A histidine on one helix of the target, a BolA family transcriptional regulator, sits amid the binding site, close to an exposed strand edge. The binder is a nanobody that lays its CDR3 loop along that edge. Every verdict on binding is a prediction from a modelled interface; neither structures nor outcomes are measured.

Target sequence: MSKTGEKRQGDPGADPGAELRRRLEAALRPCRLEVLDEGHLHLGHAAAGRGHYRVRIVAEAFRGLPPLERHRRVYAAAGDLLPGRIHALAVEARSPEEA

Starting nanobody: QVQLVESGGGLVQAGGSLRLSCAASGRIVLIETMGWYRQAPGKQRELVAAIKSDGSTEYGDFVKGRFTISRGNAKNTVYLQMNSLSVEDTAVYYCAALITEPDPRDPDNLVLKIYWGQGTQVTVSS

Modelled complex:
């Protein structure tokens, strides 16, 4: 707890999943949001286990949008987390009536 | 799936130039960013150059204006023009691309994923 401030890295060094959740909540105001760490599903590579996430998100903002446009909104909200801290981001984006 | 294929590496004298190319193929919905990283023996992999879908570019600090990334006529291809090469540029150069593809678990969903090429050796001799 008391490592805050000195050797503590900033927000990007702490937990990319938590930061991704904050950004998605702010940008898209979802009804439901899950940010899942899927690193264990991608073993066998040099960067195995790092930066692989799945987002399950339900938001009114997706109503009437095709899948690519929903995806790009999630990507835009993630900002500089890709490709620096997040290497794969699977997106399941639905409107409330689809959930 | 998606594959990245590099070409254009080789041996060149200091002060010389090389042009690398990289082509992406496979099931691609969109290429968000494409570019190059390099790794010399005993060093960490580092960004050389990247170009985003909107045309904006980023370069590693060591490039100092010597390299230029550009997109080919086919949007799945990028080039790296490397000028004024020095021995310190000797490394394996890897193409990398941040690609949107269909989710294999549910094709109605999309996945954003980074892909790497096999690497191409650049050797600069004095």
């Amino acid at each position: 707890m008391s490592k805050t401030g000195e050797k503590r890295q900033g927000d990007p060094g702490a937990d990319p999943g938590a930061e991704l959740r904050r950004r998605l909540e702010a940008a898209l105001r979802p009804c439901r949001l899950e940010v899942l760490d899927e690193g264990h599903l991608h073993l066998g590579h040099a960067a195995a286990g790092r930066g692989h996430y799945r987002v399950r998100i339900v938001a009114e903002a997706f109503r009437g949008l095709p899948p690519l446009e929903r995806h790009r909104r999630v990507y835009a909200a993630a900002g500089d987390l890709l490709p620096g801290r997040i290497h794969a981001l699977a997106v399941e984006a639905r409107s409330p009536e689809e959930a | 799936q998606v594959q990245l294929v590099e070409s254009g590496g080789g041996l060149v004298q200091a002060g010389g130039s090389l042009r690398l190319s990289c082509a992406a193929s496979g099931r691609i919905v969109l290429i968000e960013t494409m570019g190059w990283y390099r790794q010399a023996p005993g060093k960490q992999r580092e960004l050389v150059a990247a170009i985003k879908s909107d045309g904006s570019t980023e370069y590693g600090d060591f490039v100092k204006g010597r390299f230029t990334i550009s997109r080919g006529n086919a949007k799945n291809t990028v080039y790296l023009q490397m000028n004024s090469l020095s021995v310190e540029d000797t490394a394996v150069y890897y193409c990398a691309a941040l690609i949107t593809e269909p989710d294999p678990r549910d094709p109605d969903n999309l996945v954003l994923k980074i892909y790497w090429g096999q690497g191409t050796q650049v050797t600069v001799s004095s």

Numbering runs sequentially along each chain, without an antibody scheme. Each mutant is built on and compared with the working design, the best nanobody so far.

Problem: Binder Ile114, in CDR3, rests against target Pro83 and His87 and pairs its backbone with His87. What does I114E do?

Solution: The mutant ranks far higher and becomes the working design. Glu114 keeps those contacts and adds hydrogen bonds to target His87 and the Gly84 backbone, while binder Leu98 now reaches target Pro83. This target loop seems to suit a polar partner.

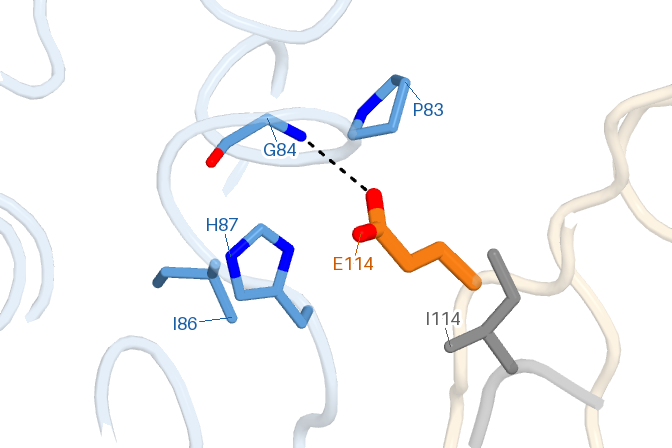
I114E is shown with the old side chain gray, the new one orange, and target Pro83, Gly84, Ile86 and His87 blue. In every panel, a dashed line is a polar contact in that particular model; some don't hold up in repeat predictions, and the text doesn't count them.

Problem: In CDR3, Leu112 touches target Tyr75 and Leu82 and shares a backbone hydrogen bond with Leu89. How does L112Y fare?

Solution: The modelled interaction gets weaker. Tyr112 retains the backbone bond and meets target His71, Tyr75 and Leu89, but leaves Leu82. The ring is probably too bulky to sit where leucine does.

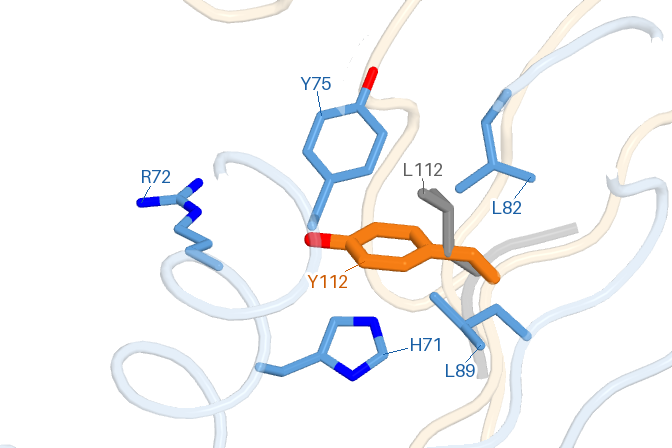
L112Y appears beside target His71, Tyr75, Leu82 and Leu89.

Problem: Arg105 of CDR3 forms a salt bridge with target Glu38 but lies near the similarly charged Arg54. What follows from R105E?

Solution: The ranking is essentially unchanged, and Arg105 stays. Glu105 loses the bridge and only grazes target Arg54, so losing an attraction may offset removing a repulsion.

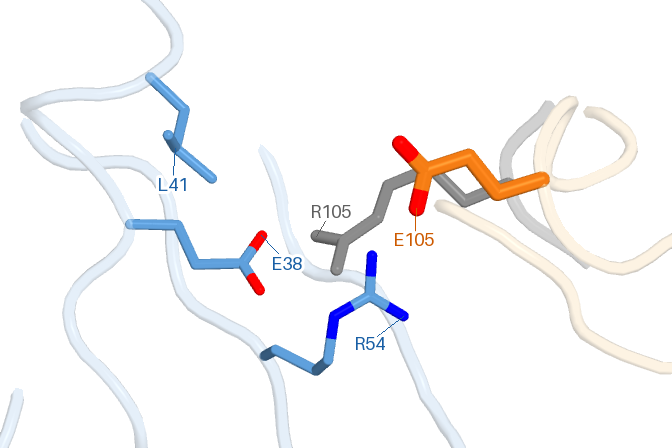
R105E is drawn with target Glu38, Leu41 and Arg54.

Problem: Binder Glu114 hydrogen-bonds to target His87 and the Gly84 backbone. What happens when E114K reverses its charge?

Solution: This mutant ranks lower. Lys114 keeps the backbone pairing and bonds to the backbone of target Pro83, but gives up the bonds that glutamate added. A negatively charged acceptor appears to fit better.

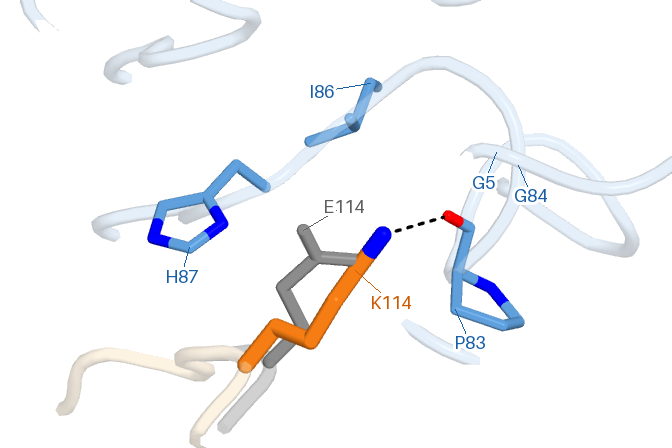
E114K is seen near target Pro83, Gly84 and His87.

Problem: Along CDR3, Val111 lies against target Leu89 and Ala90, and binder Lys113 against target Ala88. How do V111Y and K113N perform together?

Solution: The predicted effect is strongly negative. Tyr111 touches only target Ala90, and Asn113 merely brushes target His87 and Ala88. The fit along the strand probably loosens, though neither substitution can be blamed alone.

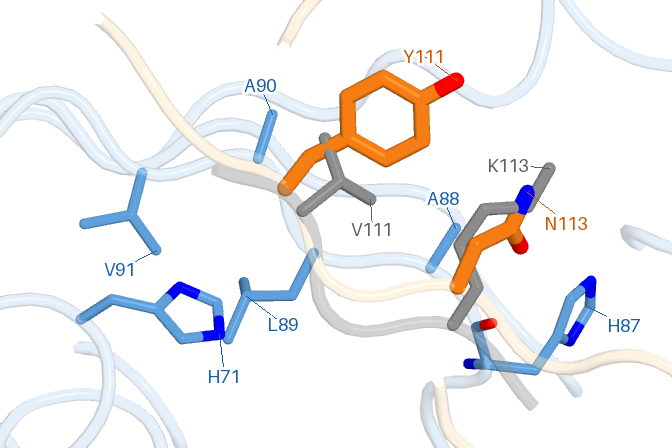
V111Y and K113N appear with target His87, Ala88, Leu89 and Ala90.

Problem: Early in CDR3, Leu98 contacts target Met1, Tyr75, Leu82 and Pro83, while binder Thr100 hydrogen-bonds to target His71. What comes of L98F with T100N?

Solution: The pair underperforms badly in silico. The model cannot place the nanobody reliably, so its contacts are unknown. Crowding by phenylalanine and a disturbed hydrogen bond are both possible causes.

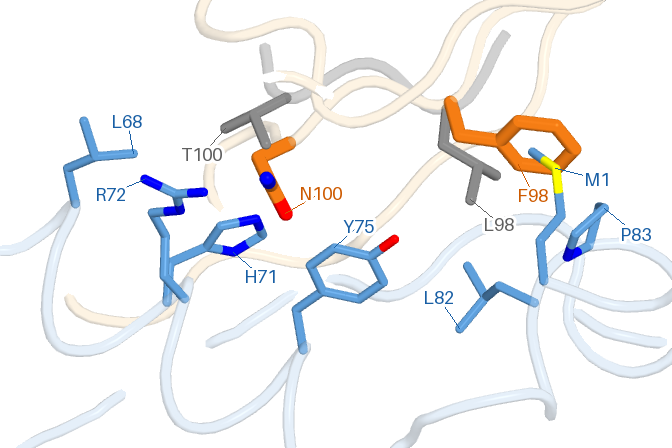
L98F and T100N are laid onto the earlier design's pose, near target His71, Tyr75, Leu82 and Pro83.

Problem: Besides its side-chain bonds, binder Glu114 pairs its backbone with target His87. What is the effect of E114P?

Solution: It ranks far lower, and no dependable binding arrangement emerges. Proline lacks both the carboxylate and a backbone amide hydrogen, so it plausibly disrupts the pairing that the earlier residues here preserve.

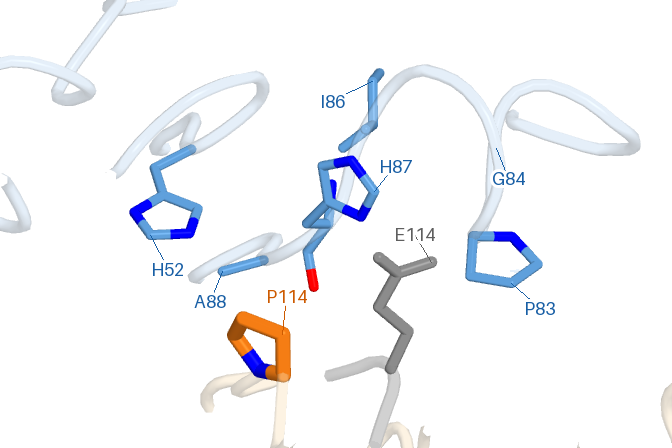
E114P is shown with target Pro83, Gly84, His87 and Ala88.

Problem: Binder Val111 covers Leu89 and Ala90 on the target strand. How does V111N compare?

Solution: The modelled interaction gets much weaker, leaving the geometry uncertain. Valine is nonpolar and favors an extended backbone, and asparagine likely serves poorly in both respects.

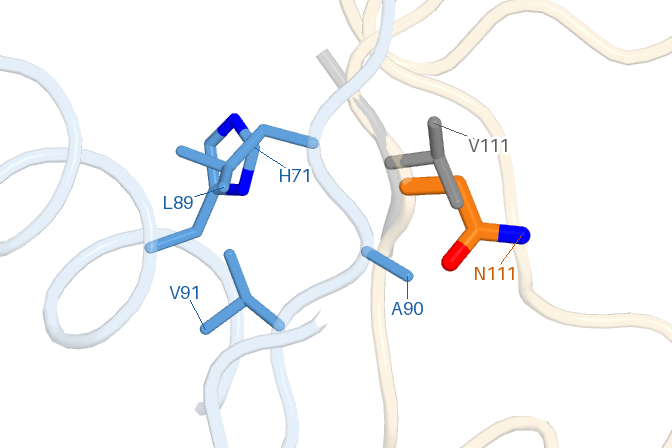
V111N appears alongside target Leu89, Ala90 and Val91.

Problem: Binder Leu98 sits among target Met1, Tyr75, Leu82 and Pro83. Where does L98N rank?

Solution: It ranks far below the working design, with no trustworthy placement on the target. A polar amide is probably costly to bury among these largely nonpolar neighbors.

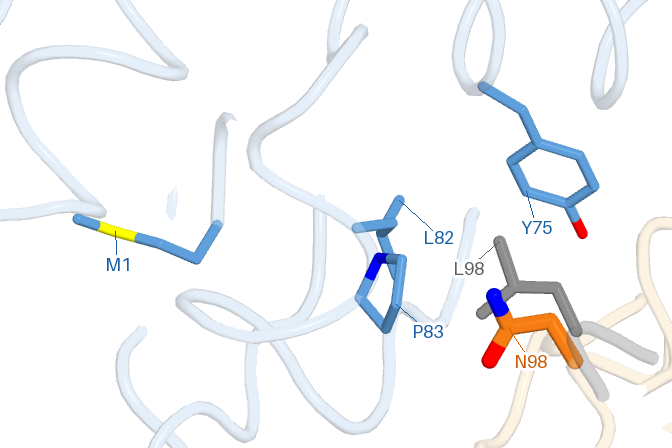
L98N is drawn among target Met1, Tyr75, Leu82 and Pro83.

Problem: Binder Glu114 touches target Pro83 and bonds to Gly84 and His87. What does an aromatic ring do here, in E114Y?

Solution: The predicted effect is negative. Tyr114 leans on target Leu82 and Pro83 and keeps the backbone pairing, but glutamate's extra hydrogen bonds vanish, and binder Leu98 loses target Pro83. Nonpolar contact apparently does not replace those bonds.

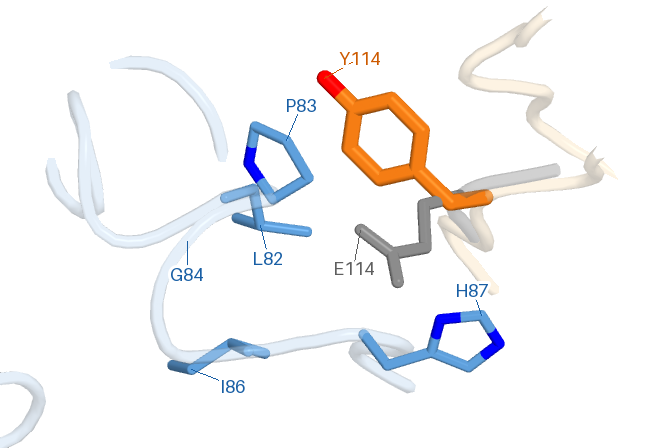
E114Y is seen beside target Leu82, Pro83, Gly84 and His87.

Problem: In CDR1, Thr33 touches target Met1. How does the design respond to T33I?

Solution: It underperforms in silico. Ile33 loses that contact and scarcely reaches target Tyr75, while binder Leu98 parts from target Pro83. The larger side chain may unsettle nearby packing.

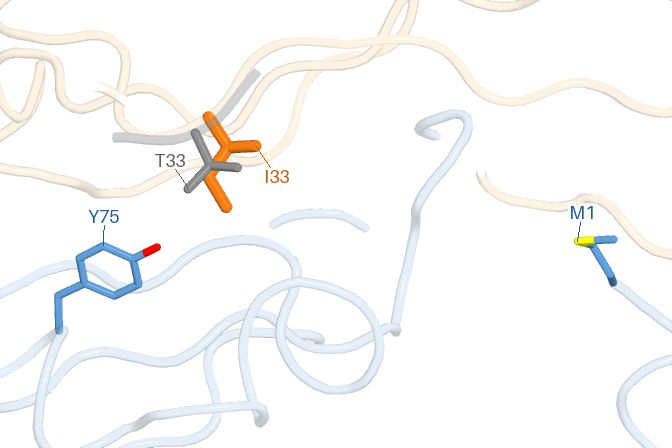
T33I is shown with target Met1 and Tyr75.

Problem: Ala50 in CDR2 has no consistent target contact, while binder Leu112 meets target Tyr75, Leu82 and Leu89. What do A50L and L112Y do together?

Solution: The mutant ranks far lower and has no reliably modelled complex. L112Y alone costs less, which suggests that A50L adds a penalty, though no contacts are available to explain it.

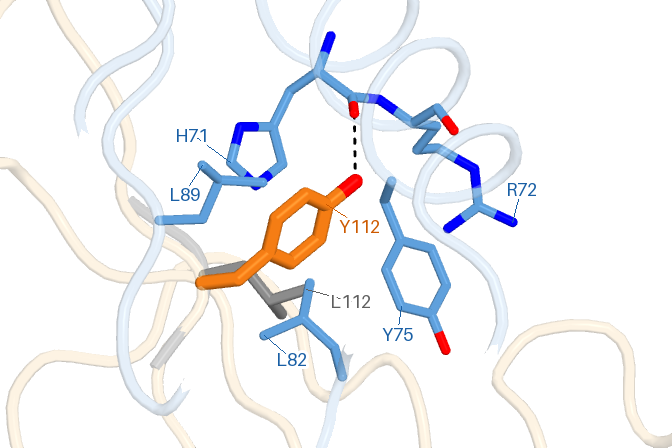
The L112Y substitution of this pair appears near target His71, Tyr75, Leu82 and Leu89.

Problem: Asp103 in CDR3 forms a salt bridge with target Arg54. What results from D103P?

Solution: The predicted effect is large and negative, and the nanobody's position is unresolved. Proline removes the charge and restricts the loop's backbone, and either change could be responsible.

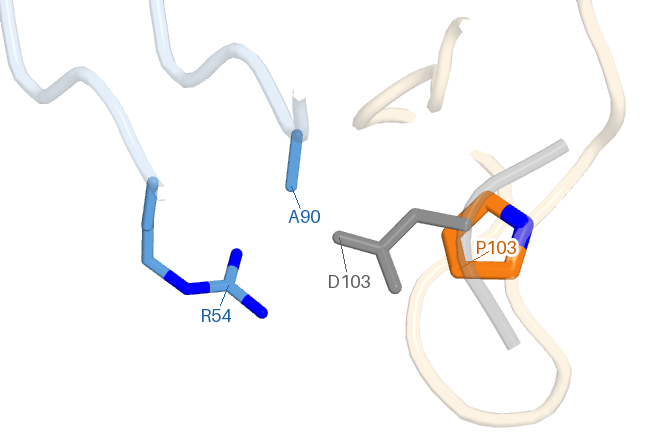
D103P is drawn with target Arg54 and Ala90.

Problem: Leu110 of CDR3 touches Leu68 and His71 on the target helix and pairs its backbone with target Val91. How does L110V fare?

Solution: The modelled interaction weakens. Of those partners, Val110 keeps only His71. Binder Trp116 gains target Pro83, but binder Thr100 and Asn109 lose target His71 and Glu92, respectively. Valine seems too short to span helix and strand.

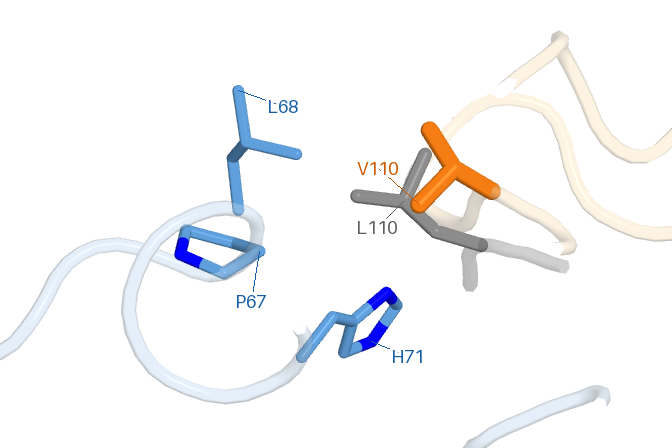
L110V appears beside target Pro67, Leu68 and His71.

Problem: Binder Leu110 again starts against target Leu68 and His71, its backbone bonded to Val91. What does L110F bring?

Solution: It ranks higher and joins I114E in the working design. Phe110 keeps leucine's contacts and extends to target Pro67. Binder Trp116 gains target Pro83, although binder Thr100 loses target His71. Fuller coverage of the helix likely outweighs that loss.

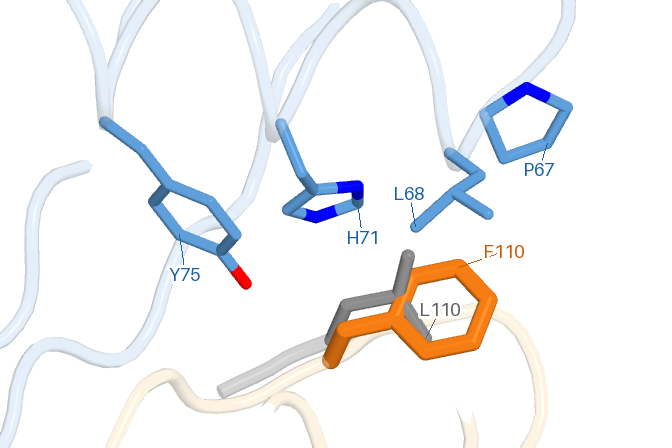
L110F is shown with target Pro67, Leu68, His71 and Tyr75.

Problem: Binder Leu112 rests on target Tyr75 and Leu82, and binder Lys113 on target Ala88. What happens with L112T and K113T?

Solution: The pair outperforms the working design in silico, and both are carried forward. Thr112 keeps leucine's contacts and hydrogen-bonds to target His71, while Thr113 touches target His87 and Ala88. Binder Val29 gains target Leu68; binder Tyr37 and Trp116 lose target Pro83, and Glu114 loses its bond to target Gly84. The new bond and threonine's preference for strands may both help, but the credit cannot be divided.

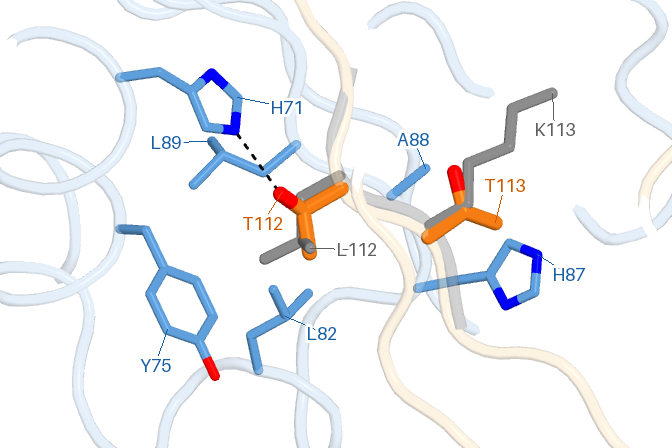
L112T and K113T are drawn with target His71, Tyr75, Leu82, His87 and Ala88.

Problem: Binder Phe110 covers target Pro67, Leu68 and His71 and pairs with Val91. How does F110M compare?

Solution: The predicted effect is about neutral, so Phe110 remains. Met110 makes the same contacts, and binder Asp106 no longer sits near the like charge of target Glu92. Nonpolar reach seems to matter more than aromaticity.

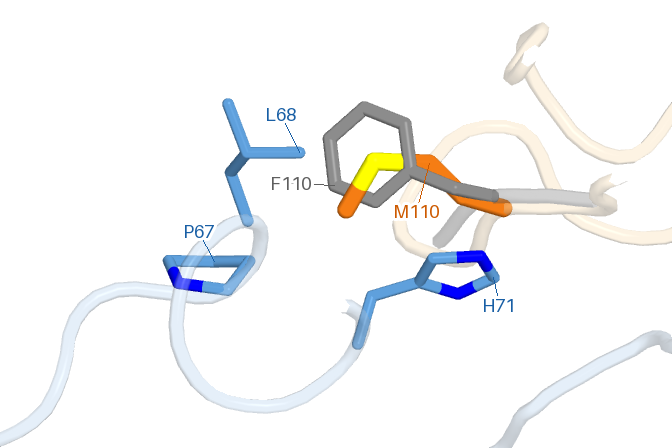
F110M is seen against target Pro67, Leu68 and His71.

The best design overall carries L110F, L112T, K113T and I114E. It ranks far higher than the start, and its interface is confidently predicted.

Final nanobody: QVQLVESGGGLVQAGGSLRLSCAASGRIVLIETMGWYRQAPGKQRELVAAIKSDGSTEYGDFVKGRFTISRGNAKNTVYLQMNSLSVEDTAVYYCAALITEPDPRDPDNFVTTEYWGQGTQVTVSS

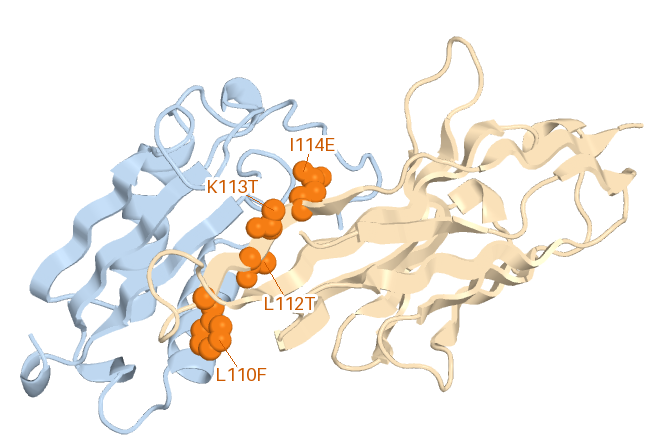
The whole final complex shows the target in pale blue, the binder in pale orange, and side chains that differ from the start as orange spheres.

For this target, the predictions favor an extended CDR3 whose positions 110, 112 and 114 pair their backbones with target Val91, Leu89 and His87. Binder position 110 does best with a large nonpolar side chain, phenylalanine or methionine, against the helix. Threonines at 112 and 113 are favored as a pair, the first bonding to target His71. Glutamate at 114 gives the largest predicted gain; in the final model it hydrogen-bonds to target His87 and forms a salt bridge with target Arg50.

The predictions also favor keeping binder Leu98 on the nonpolar patch around target Tyr75 and Leu82, binder Val111 along the strand, and binder Asp103 opposite target Arg54. Binder Glu32 forms a salt bridge with target Arg72, though its importance is untested, while binder position 105 tolerates either charge. The binder changes they disfavor are proline at 103 or 114, asparagine at 98 or 111, valine at 110, tyrosine at 112, isoleucine at 33, and lysine or tyrosine in place of Glu114.